# Nanobody mutations against ferrous iron transport protein A

The target is ferrous iron transport protein A from Bacillaceae, a small protein associated with bacterial iron uptake. The site is a patch of strands and the loop that joins two of them.

Target sequence: MELTVGQRLKINRVEDGNRMLKRRLLDFGLIEGAVITIQQILPFGGPLILEYEGTTIGMRQSDIKILHMESI

Starting binder, a 122-residue nanobody: QVQLVESGGGLVQAGGSLRLSCAASGLTVINNALGWFRQAPGKEREFVAAILRNGITEYADSVKGRFTISRDNSKNTQYLQMNSLKPEDTAVYYCAAFAPVGRRSYTTKYYWGQGTQVTVSS

In silico complex, binder last:
């Protein structure tokens, strides 16, 4: 799925690969059922900037791959 | 009429430090996501560091723990403190600002400085 600015996505599943990353996501509440909005996508390997429940979160684009999401 | 002007580049020995500055006009640094990028000869431009509106920072793995991005609202300027410099850090460094998505949900406005050369000798 290609990510676009303004897109709303629902997290369907979080992969069990990286324990440190999964813990960080839990600290933000980015778990199954969470809905995020893509605010910005920084170029040249830069972070994805997303919004969750009024909070702005930066994530590496490589790290978002553990989130299985659908557009809503 | 957004302008970003970098300064502070130069020649430095490996292990040394430099502080880059990026003075902004036409936008307010605290209201935008800000970043630093670099381009070595013959390579693609790559992400170095970003600071978000809420103050959260992100770094490329290659610079994490050595570089620190910051901003000063009173001077409308962002900074990149570069410590423990290595020859592979040699590049032209560009500051950037990323305007919030307005009514155009599919695009982000990017503003770039002209670049400042950093050369790290062994």

Numbering runs sequentially along each chain, without an antibody scheme. At the start, binder framework residues F37, R45, F47 and W112 surround the target's P43–G45 loop, with CDR2 and CDR3 on either side. Each variant adds mutations to the template, the best design so far. Every structure and outcome here is a computed prediction, not a laboratory measurement.

1. Is the predicted effect of F to Y at position 98 on affinity positive, negative or null? Strongly negative. In the template, this CDR3 residue lies against target L42 and P43 and makes a backbone hydrogen bond with target Q40. The variant has no reliable docked position. Tyrosine adds only a hydroxyl, which may be hard to accommodate against these nonpolar neighbours. F98 stays.

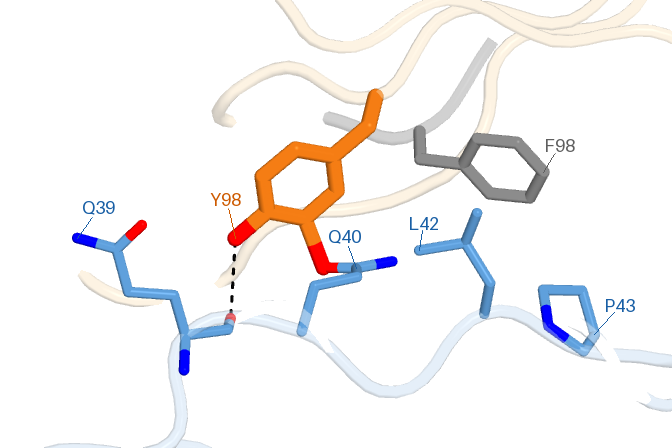
F to Y at position 98 near target Q40, L42 and P43, with the old side chain gray, the new one orange and target residues blue. These views use one predicted model apiece and draw its polar contacts as dashes; a bond that most other predictions lack is treated as absent in the text.

2. With V to W at position 101 and T to Y at position 108, is the modelled binder better, worse or equivalent? Worse, so neither is kept. In CDR3, V101 has no consistent target contact, while T108 rests on target Q40. The variant cannot be placed with confidence. Two bulky rings might crowd the interface or reshape the loop, but their effects cannot be separated.

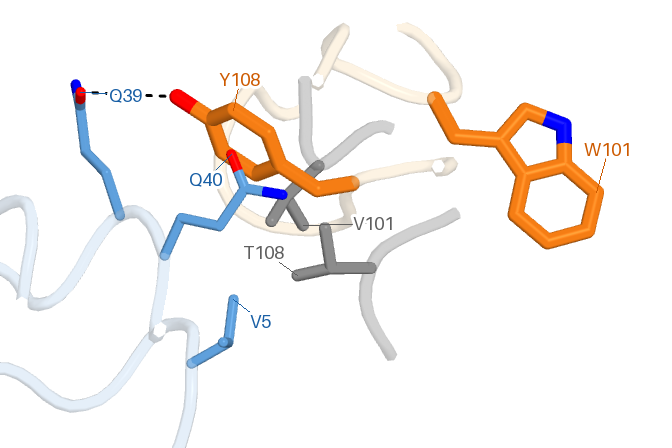
V to W at position 101 and T to Y at position 108, with target V5, Q39 and Q40.

3. Would L to R at position 52, together with Y to S at position 106, be expected to raise or lower binding? Lower it, most likely. L52 in CDR2 sits against target I49, and Y106 in CDR3 grazes target V5. The variant's placement is uncertain. A charged arginine seems a poor partner for isoleucine, though losing the tyrosine ring could also matter. The template stands.

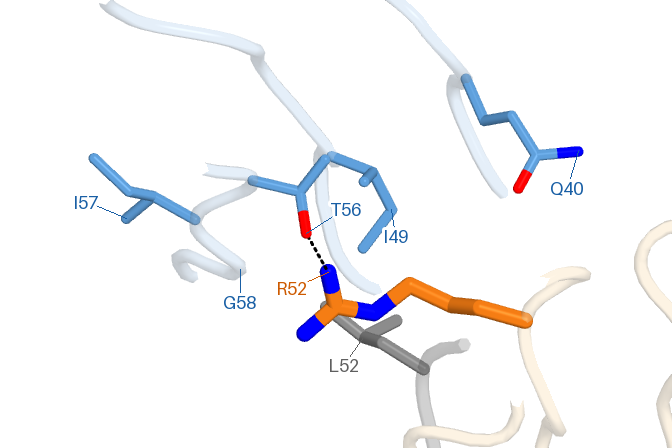
L to R at position 52, with target I49, T56, I57 and G58.

4. Do A to Q at position 99 and Y to E at position 110 leave the target bound more firmly in the prediction? Yes, more firmly, and this variant becomes the template. Both positions are in CDR3. A99 brushes target Q40, whereas Q99 makes no lasting contact. Y110 lies on target P43 and hydrogen-bonds to the backbone of target I41, whereas E110 only skims P43. These losses do not explain the gain, and neither mutation can take the credit alone. Elsewhere in the new template, binder Y106 rests on target V5 and G6, and binder E58 no longer forms its starting salt bridge with target R24.

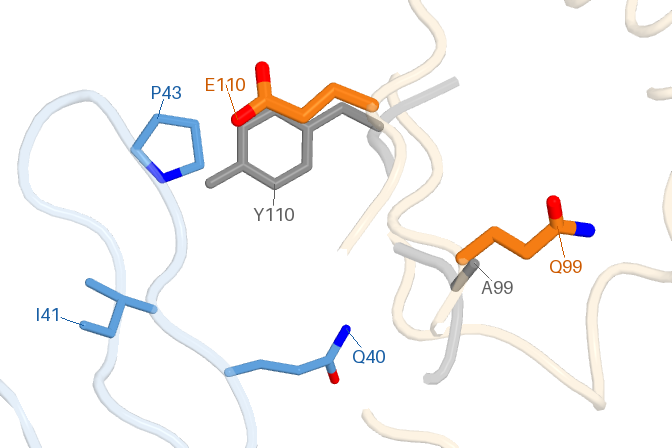
A to Q at position 99 and Y to E at position 110, with target Q40, I41 and P43.

5. On this new template, is the computed effect of F to Y at position 98 plus Y to D at position 106 positive, negative or null? Negative, and both are dropped. Y98 keeps the phenylalanine's contacts with target Q40, L42 and P43. D106, however, loses target G6 and hardly reaches target V5. A short, charged side chain probably covers that patch poorly, but the first variant suggests that Y98 may share the blame.

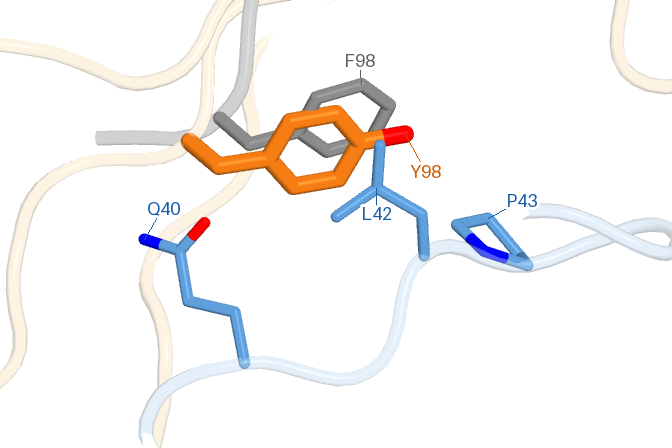
F to Y at position 98, with target Q40, L42 and P43.

6. Does E to I at position 58 give a better, worse or equivalent predicted binder? About equivalent. In this CDR2 position, glutamate and isoleucine both lie against target P47 and G58. The contact seems to rely on side-chain carbons, which either can supply, more than on charge. The template keeps E58.

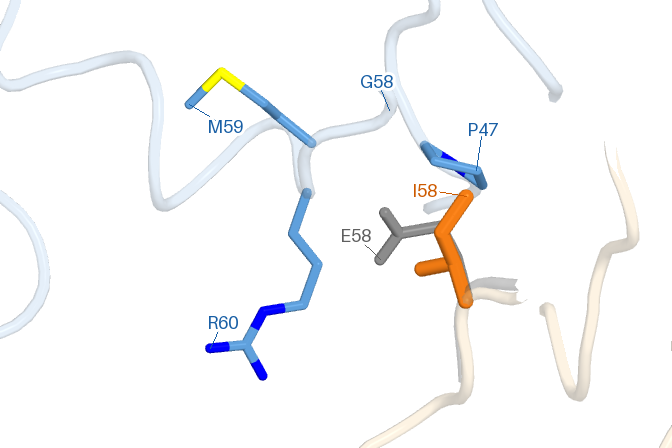
E to I at position 58, with target P47, G58, M59 and R60.

7. Should F to T at position 98, paired with Y to D at position 106, raise or lower modelled binding? Lower it, and by a lot. The template has F98 on target L42 and P43 and Y106 on target V5 and G6, but no dependable pose emerges for the variant. It differs from variant 5 only in having threonine instead of tyrosine at position 98, which suggests that a small polar side chain cannot replace the ring. The template is unchanged.

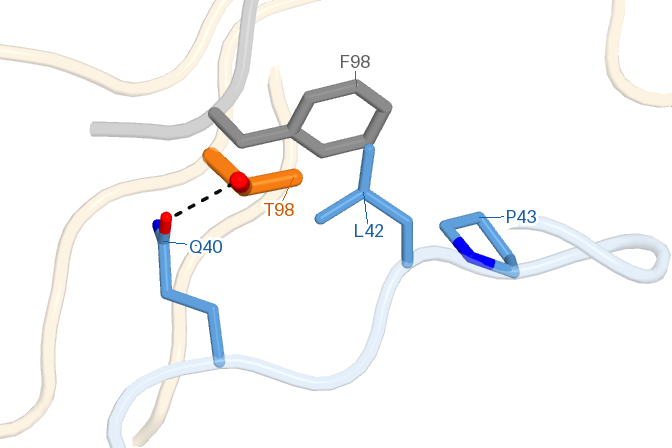
F to T at position 98, with target Q40, L42 and P43.

8. Is the target predicted to be held more firmly after Y to F at position 106? No, about as firmly. Phenylalanine covers target V5 and G6 just as tyrosine does, so the hydroxyl appears to contribute little. Y106 remains.

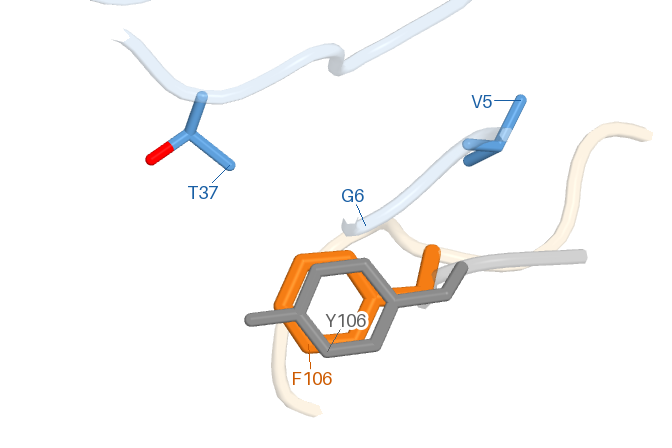
Y to F at position 106, with target V5, G6 and T37.

9. Taken together, do E to Y at position 58 and Y to V at position 106 have a positive, negative or null effect on predicted affinity? Roughly null, so the template stands. Y58 retains the contacts with target P47 and G58 and adds a hydrogen bond to the backbone of target G58. The smaller V106 only grazes target V5 and G6. A gain at one position may offset a loss at the other, or both may matter little.

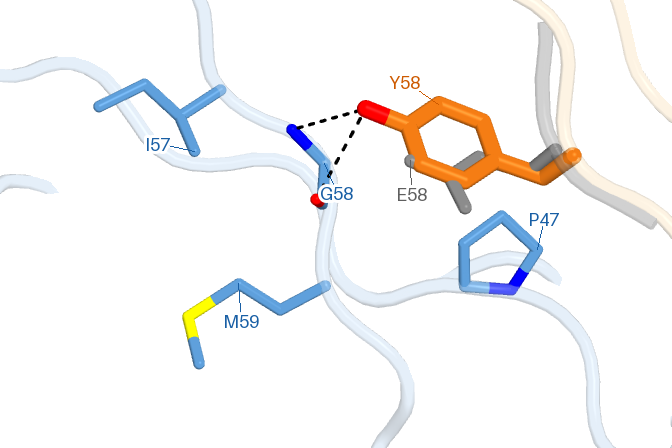
E to Y at position 58, with target P47, I57, G58 and M59.

10. Is a binder with A to M at position 50 and F to H at position 98 modelled as better, worse or equivalent? Much worse, and it is discarded. A50 in CDR2 sits against target P47, and F98 against target L42 and P43. The variant finds no convincing pose. Methionine may be too long for the space alanine fills, and histidine is a more polar ring than phenylalanine. Either could be responsible.

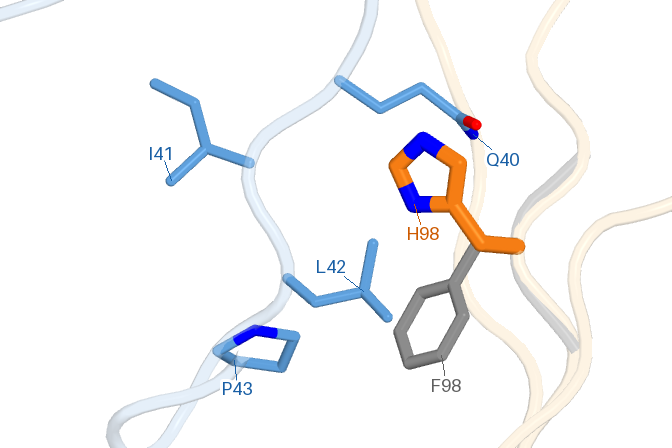
F to H at position 98, laid onto the template's pose, with target Q40, I41, L42 and P43.

11. Would E to N at position 58 and F to L at position 98 be expected to raise or lower binding? Lower it sharply. E58 normally meets target P47 and G58, and F98 meets target L42 and P43, but how the variant docks is unclear. Leucine is nonpolar yet lacks a flat aromatic face, so hydrophobicity alone may not suffice at position 98. The shorter, polar N58 could also contribute. Neither is kept.

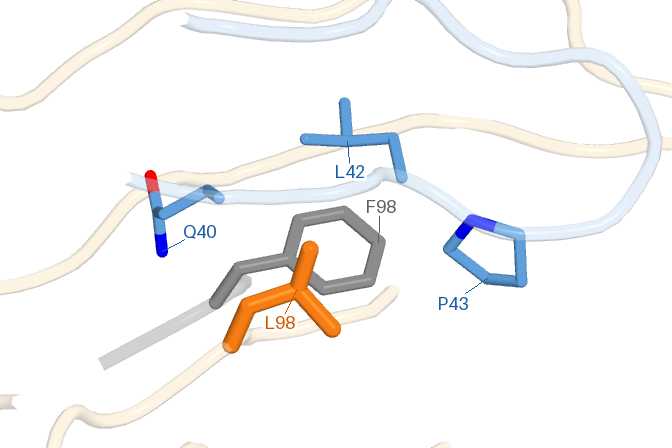
F to L at position 98, with target Q40, L42 and P43.

12. With L to K at position 52 and E to M at position 110, does the prediction show the target bound more firmly? No, far less firmly. In the template, L52 leans on target I49 and E110 just reaches target P43. The variant has no trustworthy placement. As in variant 3, a positive charge replaces a hydrophobic partner for target I49, a plausible cause, although M110 cannot be ruled out. The template stays.

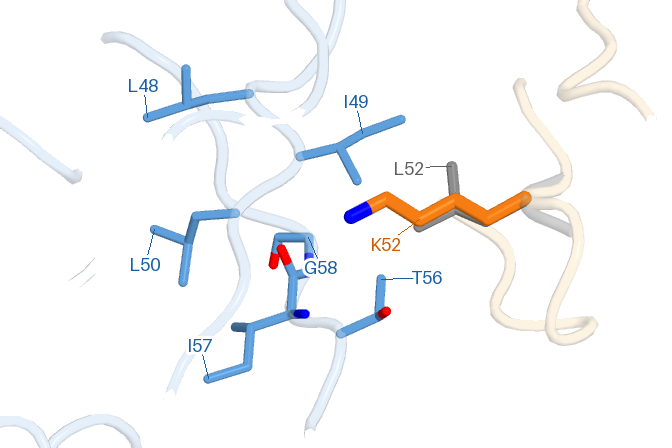
L to K at position 52, laid onto the template's pose, with target I49, T56, I57 and G58.

13. Is the computed effect of L to N at position 52 positive, negative or null? Negative, so L52 stays. Leucine's solid contact with target I49 gives way to glancing contacts with target I49, T56, I57 and G58. Asparagine is close to leucine in size but polar, so this single mutation suggests that the position needs a nonpolar surface.

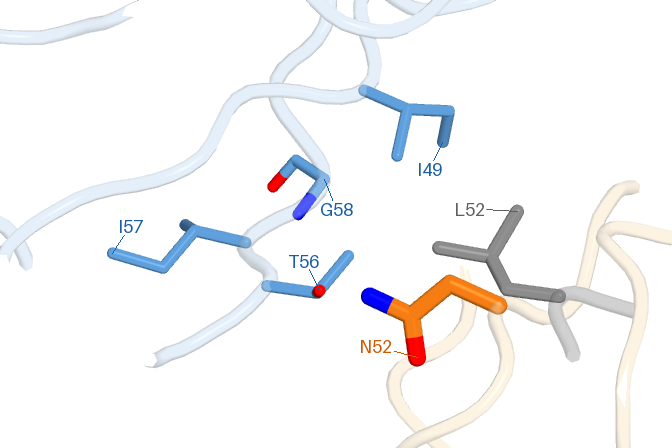
L to N at position 52, with target I49, T56, I57 and G58.

14. Do F to D at position 98 and T to R at position 108 make a better, worse or equivalent binder in the prediction? A far worse one, and neither is retained. F98 covers target L42 and P43, while T108 now only brushes target Q39 and Q40. The variant cannot be docked reliably. Aspartate would put a charge against a nonpolar surface, which is probably costly, though the long R108 may add to the loss.

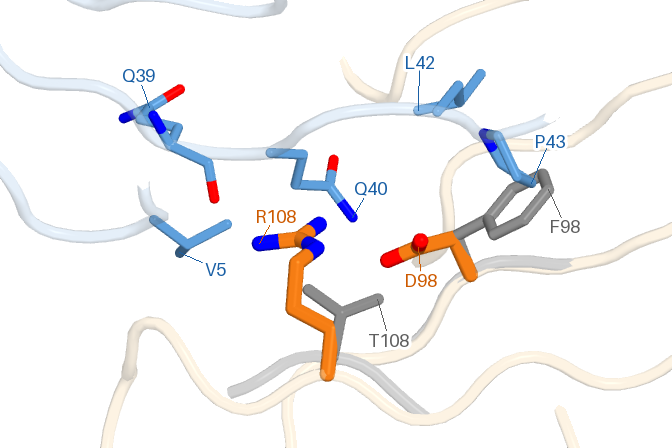
F to D at position 98 and T to R at position 108, laid onto the template's pose, with target Q39, Q40, L42 and P43.

15. Are L to I at position 52 and I to S at position 56 expected to raise or lower binding? Raise it, most likely, and this variant becomes the template. I52 keeps leucine's contact with target I49. Also in CDR2, binder I56 only skims target T56, and S56 makes no regular contact. Isoleucine's branching may fit better at position 52, or serine may suit a largely exposed position 56. The contacts do not settle which.

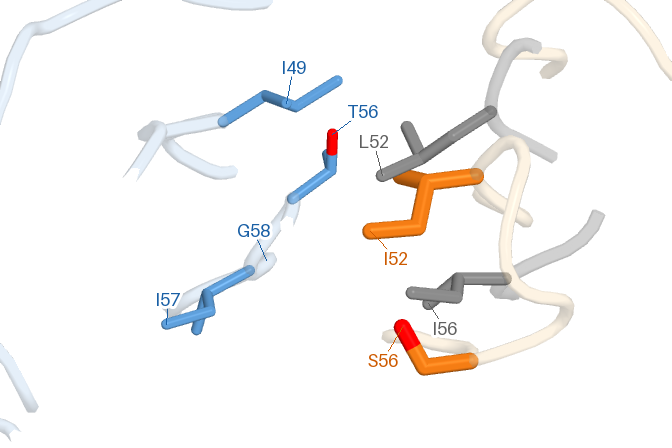
L to I at position 52 and I to S at position 56, with target I49, T56, I57 and G58.

16. On the updated template, does E to I at position 58 leave the target more firmly bound in the prediction? Yes, more firmly, and it is kept. Here E58 rests only on target P47, whereas I58 reaches target P47, G58 and R60. The same mutation makes little difference in variant 6, where glutamate already meets target G58. The changes at positions 52 and 56 may have shifted CDR2 enough for isoleucine to add contact.

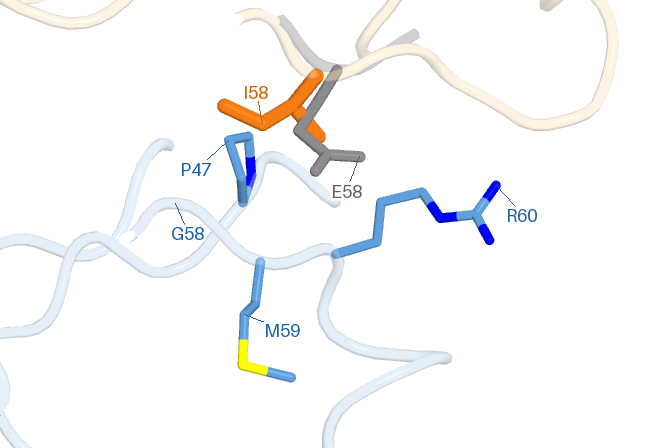
E to I at position 58, with target P47, G58, M59 and R60.

Variant 16 is the best design overall, predicted to bind far better than the start, with a confidently modelled interface. It carries L to I at position 52, I to S at position 56, E to I at position 58, A to Q at position 99 and Y to E at position 110.

Final sequence: QVQLVESGGGLVQAGGSLRLSCAASGLTVINNALGWFRQAPGKEREFVAAIIRNGSTIYADSVKGRFTISRDNSKNTQYLQMNSLKPEDTAVYYCAAFQPVGRRSYTTKEYWGQGTQVTVSS

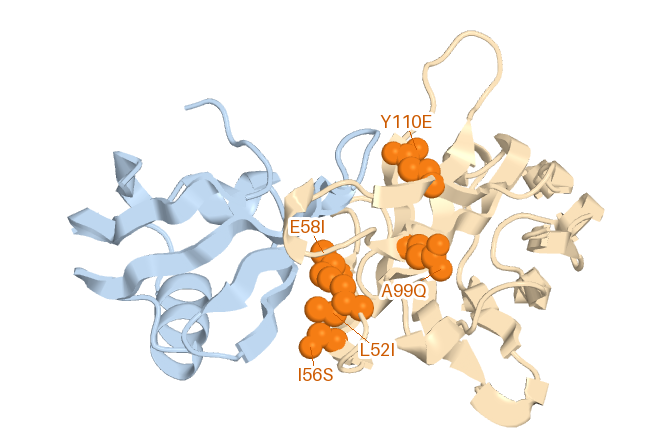
The final complex, with the target pale blue, the binder pale orange and the side chains that differ from the start as orange spheres.

The predictions favor a largely nonpolar grip on this target. Binder F37, R45, F47 and W112 enclose the target's P43–G45 loop, and F47 makes a backbone hydrogen bond with target F44. Binder N54 hydrogen-bonds to the backbone of target T56, and binder D61 forms a salt bridge with target R60. These positions are never mutated, so their importance is inferred from contacts alone.

Among the mutated positions, the predictions favor phenylalanine at 98, against target L42 and P43, and a branched hydrophobic residue at 52, against target I49. Position 58 tolerates several side chains beside target P47, with isoleucine preferred once I52 and S56 are present. Either tyrosine or phenylalanine suits position 106, over target V5 and G6. The pair Q99 and E110 is favored despite making little contact.

The predictions argue against replacing F98 or putting polar or charged residues at position 52. Larger side chains at positions 50, 101 and 108 also call for caution, although each appears only alongside another mutation.